# Nanobody mutations against dolichyl-phosphate beta-glucosyltransferase

Target, dolichyl-phosphate beta-glucosyltransferase: MLKKDNEKPGNVSLVIPAYNEENRIKNVMTRYLDFFPGFELIVVCDGTDNTASIVKEFMNKYPQIKLLEFNERLGKGKGIIEGMKIARGNKIGFVDSDESIDPGDVGKMVDALSGADGVIASRRLKQSRVLIKQSLMRRISSKAFNILVNIIFNLGFEDTQCGAKFFRKEAISDVLNDLKTKEFEFDVELLWKLKTKGYNVVEYPITWKHSEGSSFSLFNGPKMIFSLLKVRLWG

Starting nanobody, numbered sequentially along the chain: QVQLVESGGGLVQAGGSLRLSCAASGFTISGSFSAWYRQAPGKEREWVAAIFWDGSETKYADSVKGRFTISRDNAKNTVYLQMNSLKPEDTAVYYCYVWKSRSYWGQGTQVTVSA

Backbone model:
Amino acid sequence: MLKKDNEKPGNVSLVIPAYNEENRIKNVMTRYLDFFPGFELIVVCDGTDNTASIVKEFMNKYPQIKLLEFNERLGKGKGIIEGMKIARGNKIGFVDSDESIDPGDVGKMVDALSGADGVIASRRLKQSRVLIKQSLMRRISSKAFNILVNIIFNLGFEDTQCGAKFFRKEAISDVLNDLKTKEFEFDVELLWKLKTKGYNVVEYPITWKHSEGSSFSLFNGPKMIFSLLKVRLWG
Amino acid sequence: QVQLVESGGGLVQAGGSLRLSCAASGFTISGSFSAWYRQAPGKEREWVAAIFWDGSETKYADSVKGRFTISRDNAKNTVYLQMNSLKPEDTAVYYCYVWKSRSYWGQGTQVTVSA
């Protein structure tokens, strides 16, 4: 029997892309379900390890969990798109499966949707807390990436690449079929298309820690520029 | 006063049917996540049926698929569990669960299925 708790957000679909995450997915599902009994969790498995088997065990205990299995690698962007297609919540979002973000911050981000069409986590706001820093090279590359994004797309965000984003269903549904990118550019494409359609997306400061083996990547300068221009021209 | 009140339990012969009701007061059940759980003597509480927010999606435990139907009537502010083809192993205390901003549990209603 669950105790009566403080009020928490519900009617939320949380998409969790999980490529070969057998060592993390149990903890991720446990943390989110303990904190948010009212969330639907949509785990998208496109790997070859025991991730899907672990999720199936949890589905026997928790009716809130849905599993999408794919026998080929989709990429983060496609995985998120597939999860969002089956989402039933009036608020829809995604988190990385790397345990970098505290579920308490997710709850606050969802609450902030009362005043915005989208809320994205940010590691770079004044109130943000980075508990375990990335290497210096990664921090420099991330800042360069953000500057480039703002030059090409005029988005105005401090951090487009943080792994938690939540949206009103109406906003995400309006752009979902137009999203085509698979990699780091997915987050930029999503935000750009939302802003082009006039949706209000705000950043939310979070507590964040670098996680070993996370999907954080270091980009080549010319390849990065080319990929972003490709999105801008054909997006 | 916020509460969930279950009704409709009782004694029934195997093969029979019962309809459980869970009336919510103090909040509107529309847009909620709702589920029925059961607990047999000496066993842990287990979910049997769930209905999601807009009512269009339902899920069932394997042990009750095809026999039980969960539904929600927003106008009556009530969640139902229609239990058909009852078996003695369905004997348990049945609990209504509703999530809307926080968790709400009913007090439970006894269902006893005689051989």

All structures and binding outcomes here are computed rather than measured.

## Step 1: Aspartate in place of Gly31

Aspartate in place of Gly31, in CDR1, is expected to improve binding. Both residues only graze the target's Asn11, so the contacts do not explain the gain. This variant becomes the parent sequence.

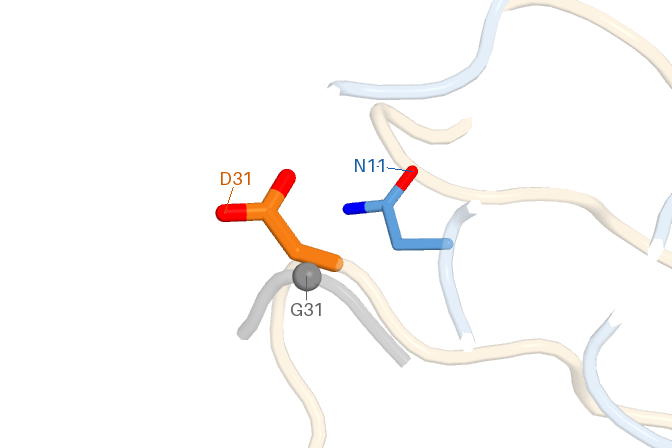
Aspartate in place of Gly31 near target Asn11, with the old residue gray, the new one orange and the target blue. In every panel, a dashed line is a polar contact in that particular model; the description keeps to bonds found in a majority of the models.

## Step 2: Tryptophan in place of Tyr97

Checked in silico, tryptophan in place of Tyr97, in CDR3, looks like a wash. Tyrosine brushes the target's Pro37, and the larger ring also just reaches Gln64. The binder's Phe52 adds packing against target Glu40 and Lys66, without evident benefit. Tyr97 stays.

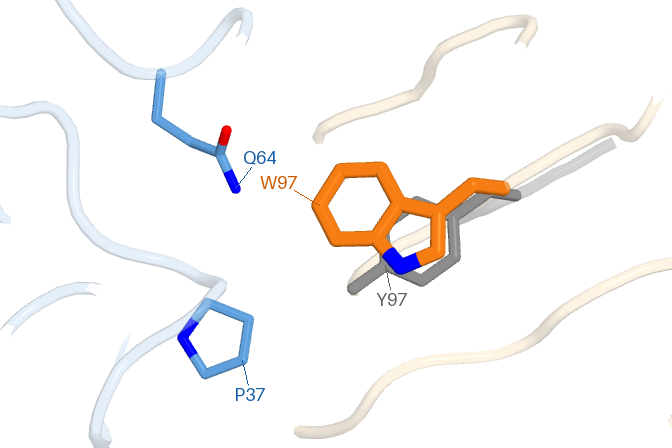
Tryptophan in place of Tyr97, with target Pro37 and Gln64.

## Step 3: Proline in place of Trp53 and Ser101

Relative to the parent sequence, prolines in place of Trp53 (CDR2) and Ser101 (CDR3) make a far poorer predicted binder. Tryptophan covers the target's Asn11, Glu40 and Arg88, whereas proline reaches only Asn11. Position 101 loses its packing on target Glu7 and its backbone hydrogen bond with Lys8; proline has no amide hydrogen to donate. Either mutation could be responsible, and neither is kept.

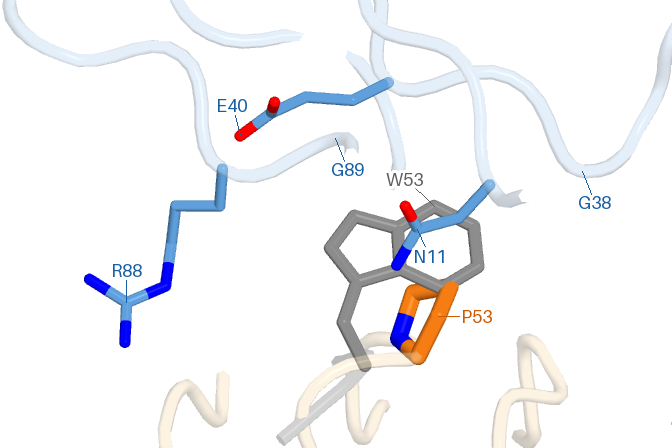
Proline in place of Trp53, with target Asn11, Gly38, Glu40, Arg88 and Gly89.

## Step 4: Leucine in place of Tyr97

With leucine in place of Tyr97, the nanobody is predicted to bind much more loosely. The light touch on target Pro37 disappears, and the binder's Phe33 and Ser101 leave target Pro63 and Glu7, respectively. Since tyrosine itself contacts so little, the effect may be indirect, through the seating of the loops. The parent sequence stands.

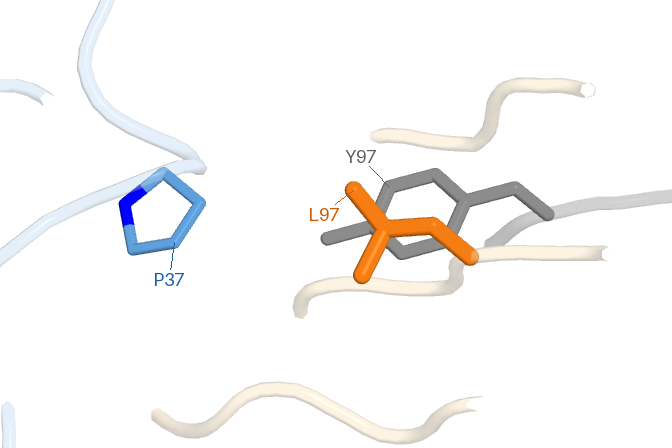
Leucine in place of Tyr97, with target Pro37.

## Step 5: Isoleucine in place of Trp99

Isoleucine in place of Trp99, in CDR3, underperforms the parent sequence in prediction. The indole spans the target's Lys8, Pro9, Pro37 and Gly38, while isoleucine holds only the last two. Giving up that coverage with nothing in return may explain the decline. The mutation is dropped.

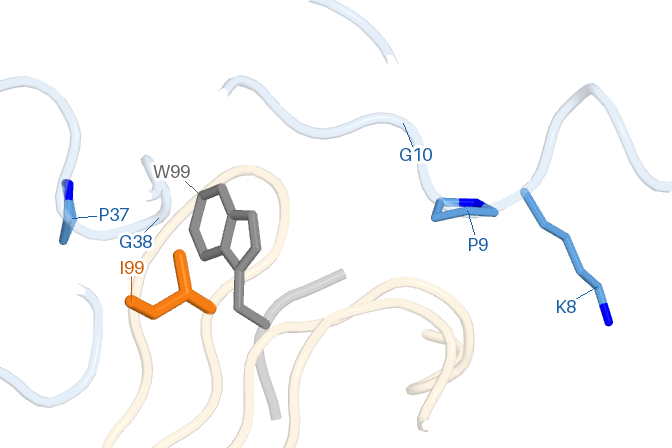
Isoleucine in place of Trp99, with target Lys8, Pro9, Gly10, Pro37 and Gly38.

## Step 6: Leucine in place of Phe33, phenylalanine in place of Ser103

Leucine in place of Phe33 (CDR1) and phenylalanine in place of Ser103 (CDR3) are expected to weaken binding greatly. In the parent, Phe33 rests on the target's Pro63 and Gln64, and Ser103 skims Pro37. The variant cannot be placed reliably on the target, so its contacts cannot tell us which mutation matters. Both are discarded.

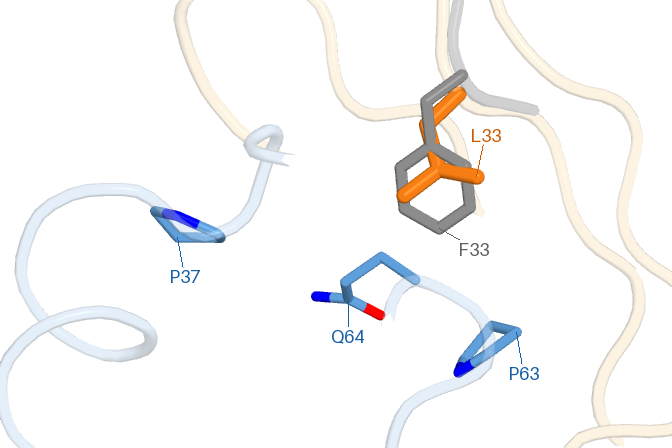
Leucine in place of Phe33, with target Pro37, Pro63 and Gln64.

## Step 7: Threonine in place of Tyr97, serine in place of Trp99

In silico, threonine in place of Tyr97 with serine in place of Trp99 looks like an upgrade. Direct contact shrinks: Thr97 has no lasting partner, and Ser99 keeps only target Pro37. The binder's Ser101 also releases target Glu7 and Lys8.

CDR1, however, engages more. Its Phe27 meets target Glu7, its Phe33 meets Gly38, and Asp31 forms a backbone hydrogen bond with target Gly10. Removing two large rings together may let the loops settle differently, a compensation not seen with isoleucine at 99. The pair enters the parent sequence.

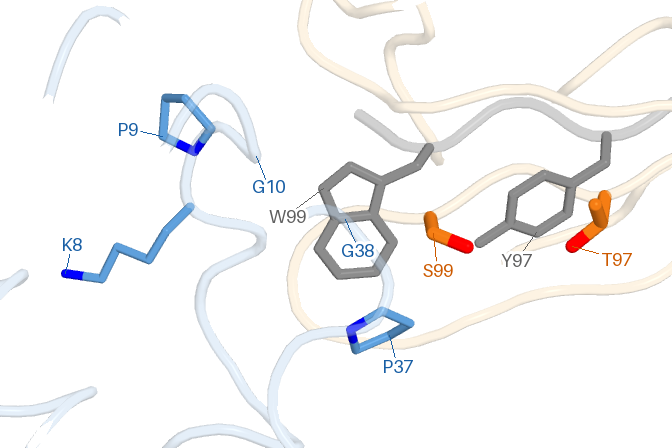
Serine in place of Trp99 and threonine in place of Tyr97, with target Lys8, Pro9, Gly10, Pro37 and Gly38.

## Step 8: Methionine in place of Asp31, threonine in place of Lys100

Methionine in place of Asp31 and threonine in place of Lys100 (CDR3) make a poorer predicted binder than the parent. Asp31 lies against target Pro9 and bonds to Gly10; Lys100 lies along target Glu7 and Lys8 and bonds to Gly38. Both hydrogen bonds join backbone to backbone, yet both vanish, leaving only glancing contacts. Side chains probably help position the main chain here. Neither mutation is retained.

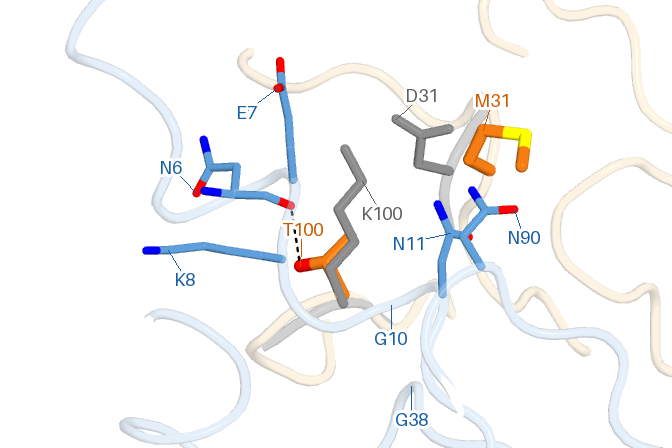
Threonine in place of Lys100 and methionine in place of Asp31, with target Asn6, Glu7, Lys8, Gly10, Asn11, Gly38 and Asn90.

## Step 9: Phenylalanine in place of Trp53, arginine in place of Ser101

With phenylalanine in place of Trp53 and arginine in place of Ser101, the nanobody is predicted to bind more tightly. Phenylalanine gives up tryptophan's hydrogen bonds to the backbone of target Gly10 and Gly38 but still covers Asn11, Val12, Glu40, Arg88 and Gly89.

Arginine trades serine's hydrogen bonds with target Glu7 for a salt bridge with Asp111 and packing on Lys8, Phe36 and Phe39. Its flat, charged tip suits aromatic rings beside an acid, although Lys8 brings a like charge close. Both mutations are carried forward, and the credit cannot be divided.

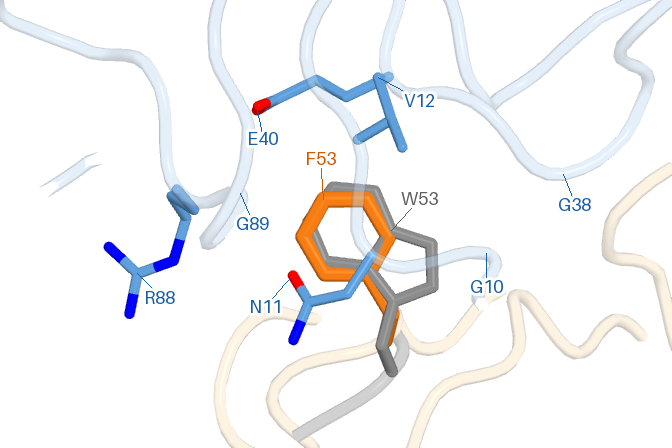
Phenylalanine in place of Trp53, with target Gly10, Asn11, Val12, Gly38, Glu40, Arg88 and Gly89.

## Step 10: Tryptophan in place of Glu57, methionine in place of Arg102

Tryptophan in place of Glu57 (CDR2) with methionine in place of Arg102 (CDR3) falls far below the parent in prediction. Despite the nearby target Glu40, Glu57 forms salt bridges with target Lys66 and Arg88, which tryptophan can only lean against. The binder's Asp54 also loses its bridge to Arg88. Position 102 moves from the edge of target Pro37 onto Asn6. Lost charge pairing is a plausible cause, and the pair is rejected.

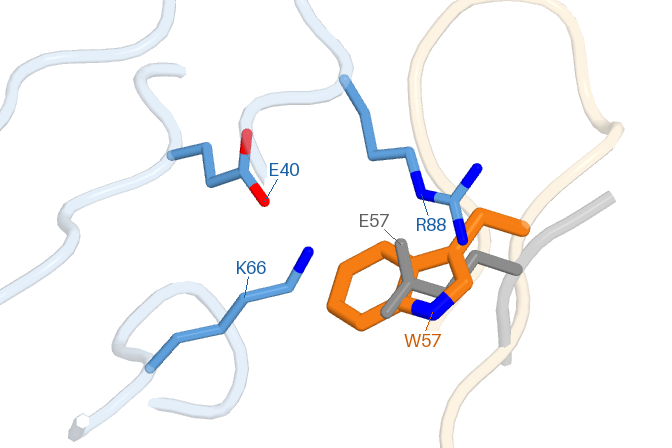
Tryptophan in place of Glu57, with target Glu40, Lys66 and Arg88.

## Step 11: Glycine in place of Asp31, glutamine in place of Phe33

Glycine in place of Asp31 and glutamine in place of Phe33 are expected to weaken binding sharply. Glycine exchanges faint contacts for a backbone hydrogen bond with target Asn11. Glutamine keeps target Gln64 but loses Gly38 and Pro63, surfaces that suit a flat, nonpolar ring. That loss may matter, though this variant also undoes the gain of step 1. The parent sequence is unchanged.

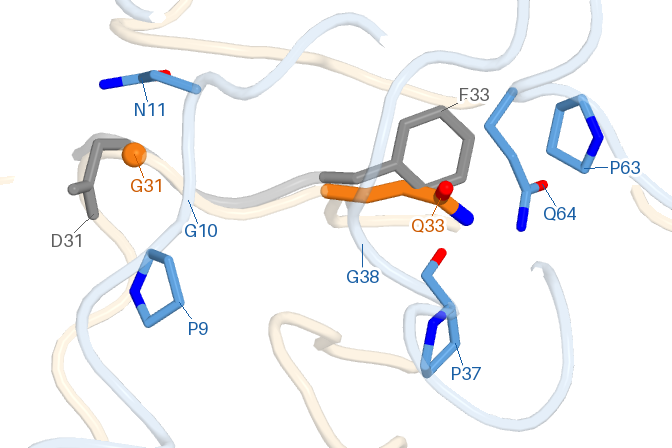
Glutamine in place of Phe33 and glycine in place of Asp31, with target Pro9, Gly10, Asn11, Pro37, Gly38, Pro63 and Gln64.

## Step 12: Lysine in place of Arg101, arginine in place of Ser103

Modelled together, lysine in place of Arg101 and arginine in place of Ser103 look like a major downgrade. Lysine preserves the salt bridge with target Asp111 but not the packing on Lys8, Phe36 and Phe39. Arg103 stays on target Pro37 and adds a hydrogen bond to its backbone. Charge alone may be insufficient at 101, or the bulk at 103 may be disruptive. Neither is adopted.

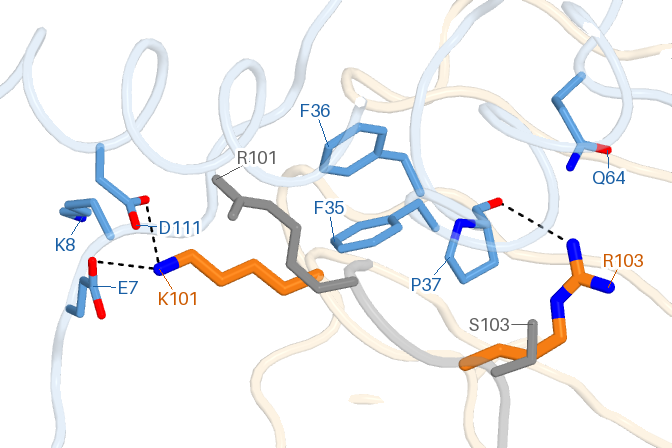
Lysine in place of Arg101 and arginine in place of Ser103, with target Glu7, Lys8, Phe35, Phe36, Pro37, Gln64 and Asp111.

## Step 13: Asparagine in place of Phe53, isoleucine in place of Ser99

Against the parent, asparagine in place of Phe53 with isoleucine in place of Ser99 gives a much poorer predicted binder. Asparagine hydrogen-bonds to target Asn11 but abandons Val12, Glu40, Arg88 and Gly89. Isoleucine adds target Gly38 to Pro37, while the binder's Phe33 loses Gly38. One polar bond probably cannot replace a ring's broad coverage. Both mutations are set aside.

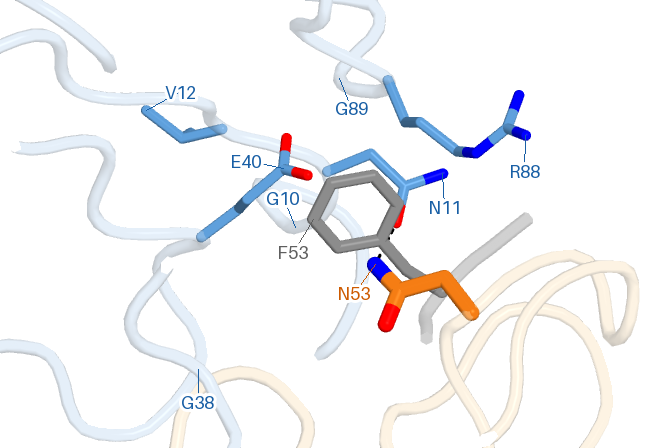
Asparagine in place of Phe53, with target Gly10, Asn11, Val12, Gly38, Glu40, Arg88 and Gly89.

## Step 14: Threonine in place of Tyr104

With threonine in place of Tyr104, in CDR3, the nanobody is predicted to bind far more loosely. Neither residue holds a stable target contact, yet the binder's Asp54, Ser99 and Lys100 lose their links to target Arg88, Pro37 and Gly10, respectively. Tyrosine may support the loop's shape. It stays.

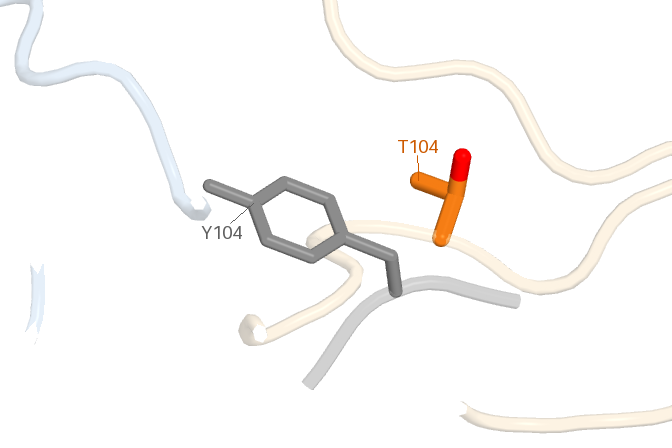
Threonine in place of Tyr104, with the old binder laid onto the new pose and no target residue near enough to draw.

## Step 15: Leucine in place of Ala50, threonine in place of Phe53

Leucine in place of Ala50 with threonine in place of Phe53, both in CDR2, badly underperforms the parent in prediction. Alanine sits against target Pro63, and phenylalanine covers the patch around target Val12. No trustworthy binding orientation emerges, so crowding at 50 and lost coverage at 53 remain conjectures. The pair is dropped.

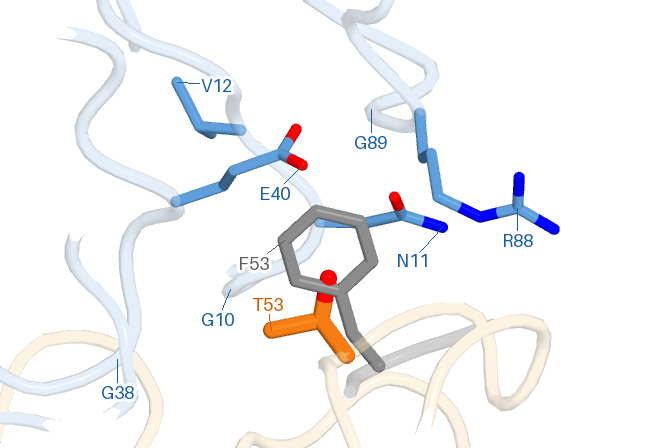
Threonine in place of Phe53, laid onto the parent's pose, with target Gly10, Asn11, Val12, Gly38, Glu40, Arg88 and Gly89.

## Step 16: Tryptophan in place of Phe53 and Ser99

Tryptophans in place of Phe53 and Ser99 are expected to weaken binding. Trp53 regains its hydrogen bonds to target Gly10 and Gly38, and Trp99 extends from target Pro37 to Pro63 and Gln64. Meanwhile the binder's Phe33, Phe52 and Lys100 lose target Gly38, Gln64 and Gly10, respectively. The larger rings may gain contact at their neighbors' expense. Neither is kept.

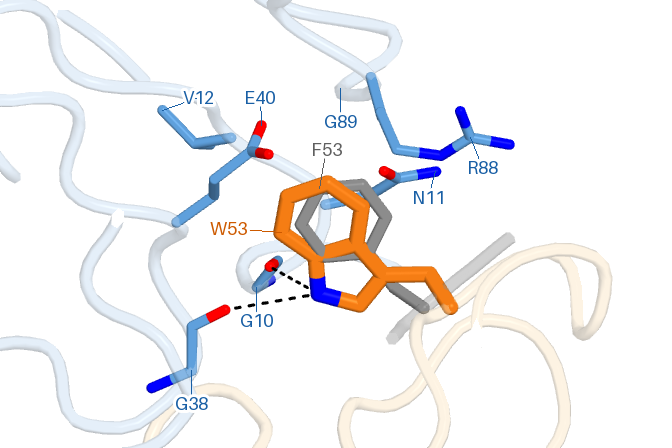
Tryptophan in place of Phe53, with target Gly10, Asn11, Val12, Gly38, Glu40, Arg88 and Gly89.

## Step 17: Leucine in place of Ala50

Checked alone in silico, leucine in place of Ala50 looks like a severe downgrade. It still meets target Pro63, but the binder's Phe33, Phe52 and Glu57 lose packing on target Pro63, Gln64 and Arg88, respectively. Leucine probably props the surfaces apart, and could by itself account for much of the decline in step 15. Ala50 stays.

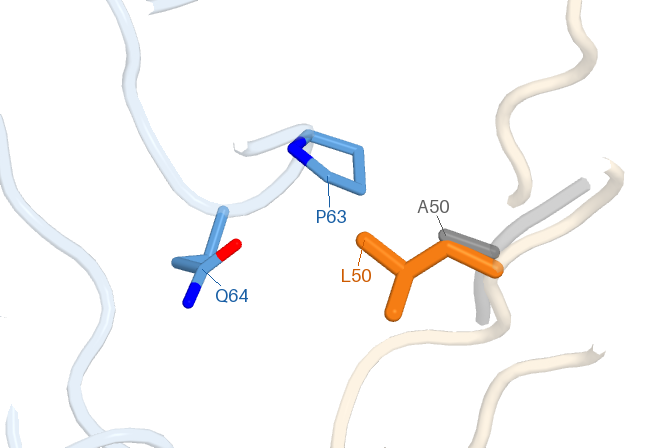
Leucine in place of Ala50, with target Pro63 and Gln64.

## What the predictions favor

The best design comes from step 9 and carries Asp31, Phe53, Thr97, Ser99 and Arg101. It is predicted to bind far better than the starting nanobody, with a confidently modelled interface.

Final sequence: QVQLVESGGGLVQAGGSLRLSCAASGFTISDSFSAWYRQAPGKEREWVAAIFFDGSETKYADSVKGRFTISRDNAKNTVYLQMNSLKPEDTAVYYCTVSKRRSYWGQGTQVTVSA

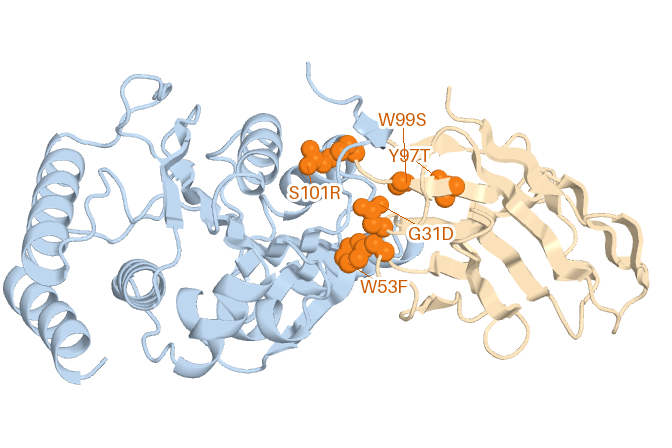
The final complex, with the target pale blue, the binder pale orange and the side chains that differ from the start as orange spheres.

Around target Pro63 and Gln64, the predictions favor aromatic binder residues, Phe33 and Phe52, beside a small Ala50. The binder's Trp47 and Lys59, never varied, add hydrogen bonds to the nearby target backbone. A ring at binder position 53 suits the patch around target Asn11 and Val12, while the binder's acidic Asp54 and Glu57 meet target Arg88, with Glu57 also reaching Lys66.

In CDR3, the favored arrangement is small Thr97 and Ser99 together, Lys100 bonding through its backbone to target Gly38, and Arg101 combining aromatic packing with a salt bridge to target Asp111. Binder Asp31 and Tyr104 are favored despite little or no direct contact.

The predictions argue against leucine at 50, leucine at 97 beside Trp99, and threonine at 104. Less certainly, because those mutations come in pairs, they also disfavor losing the rings at 33 and 53, the acid at 57 or the arginine at 101.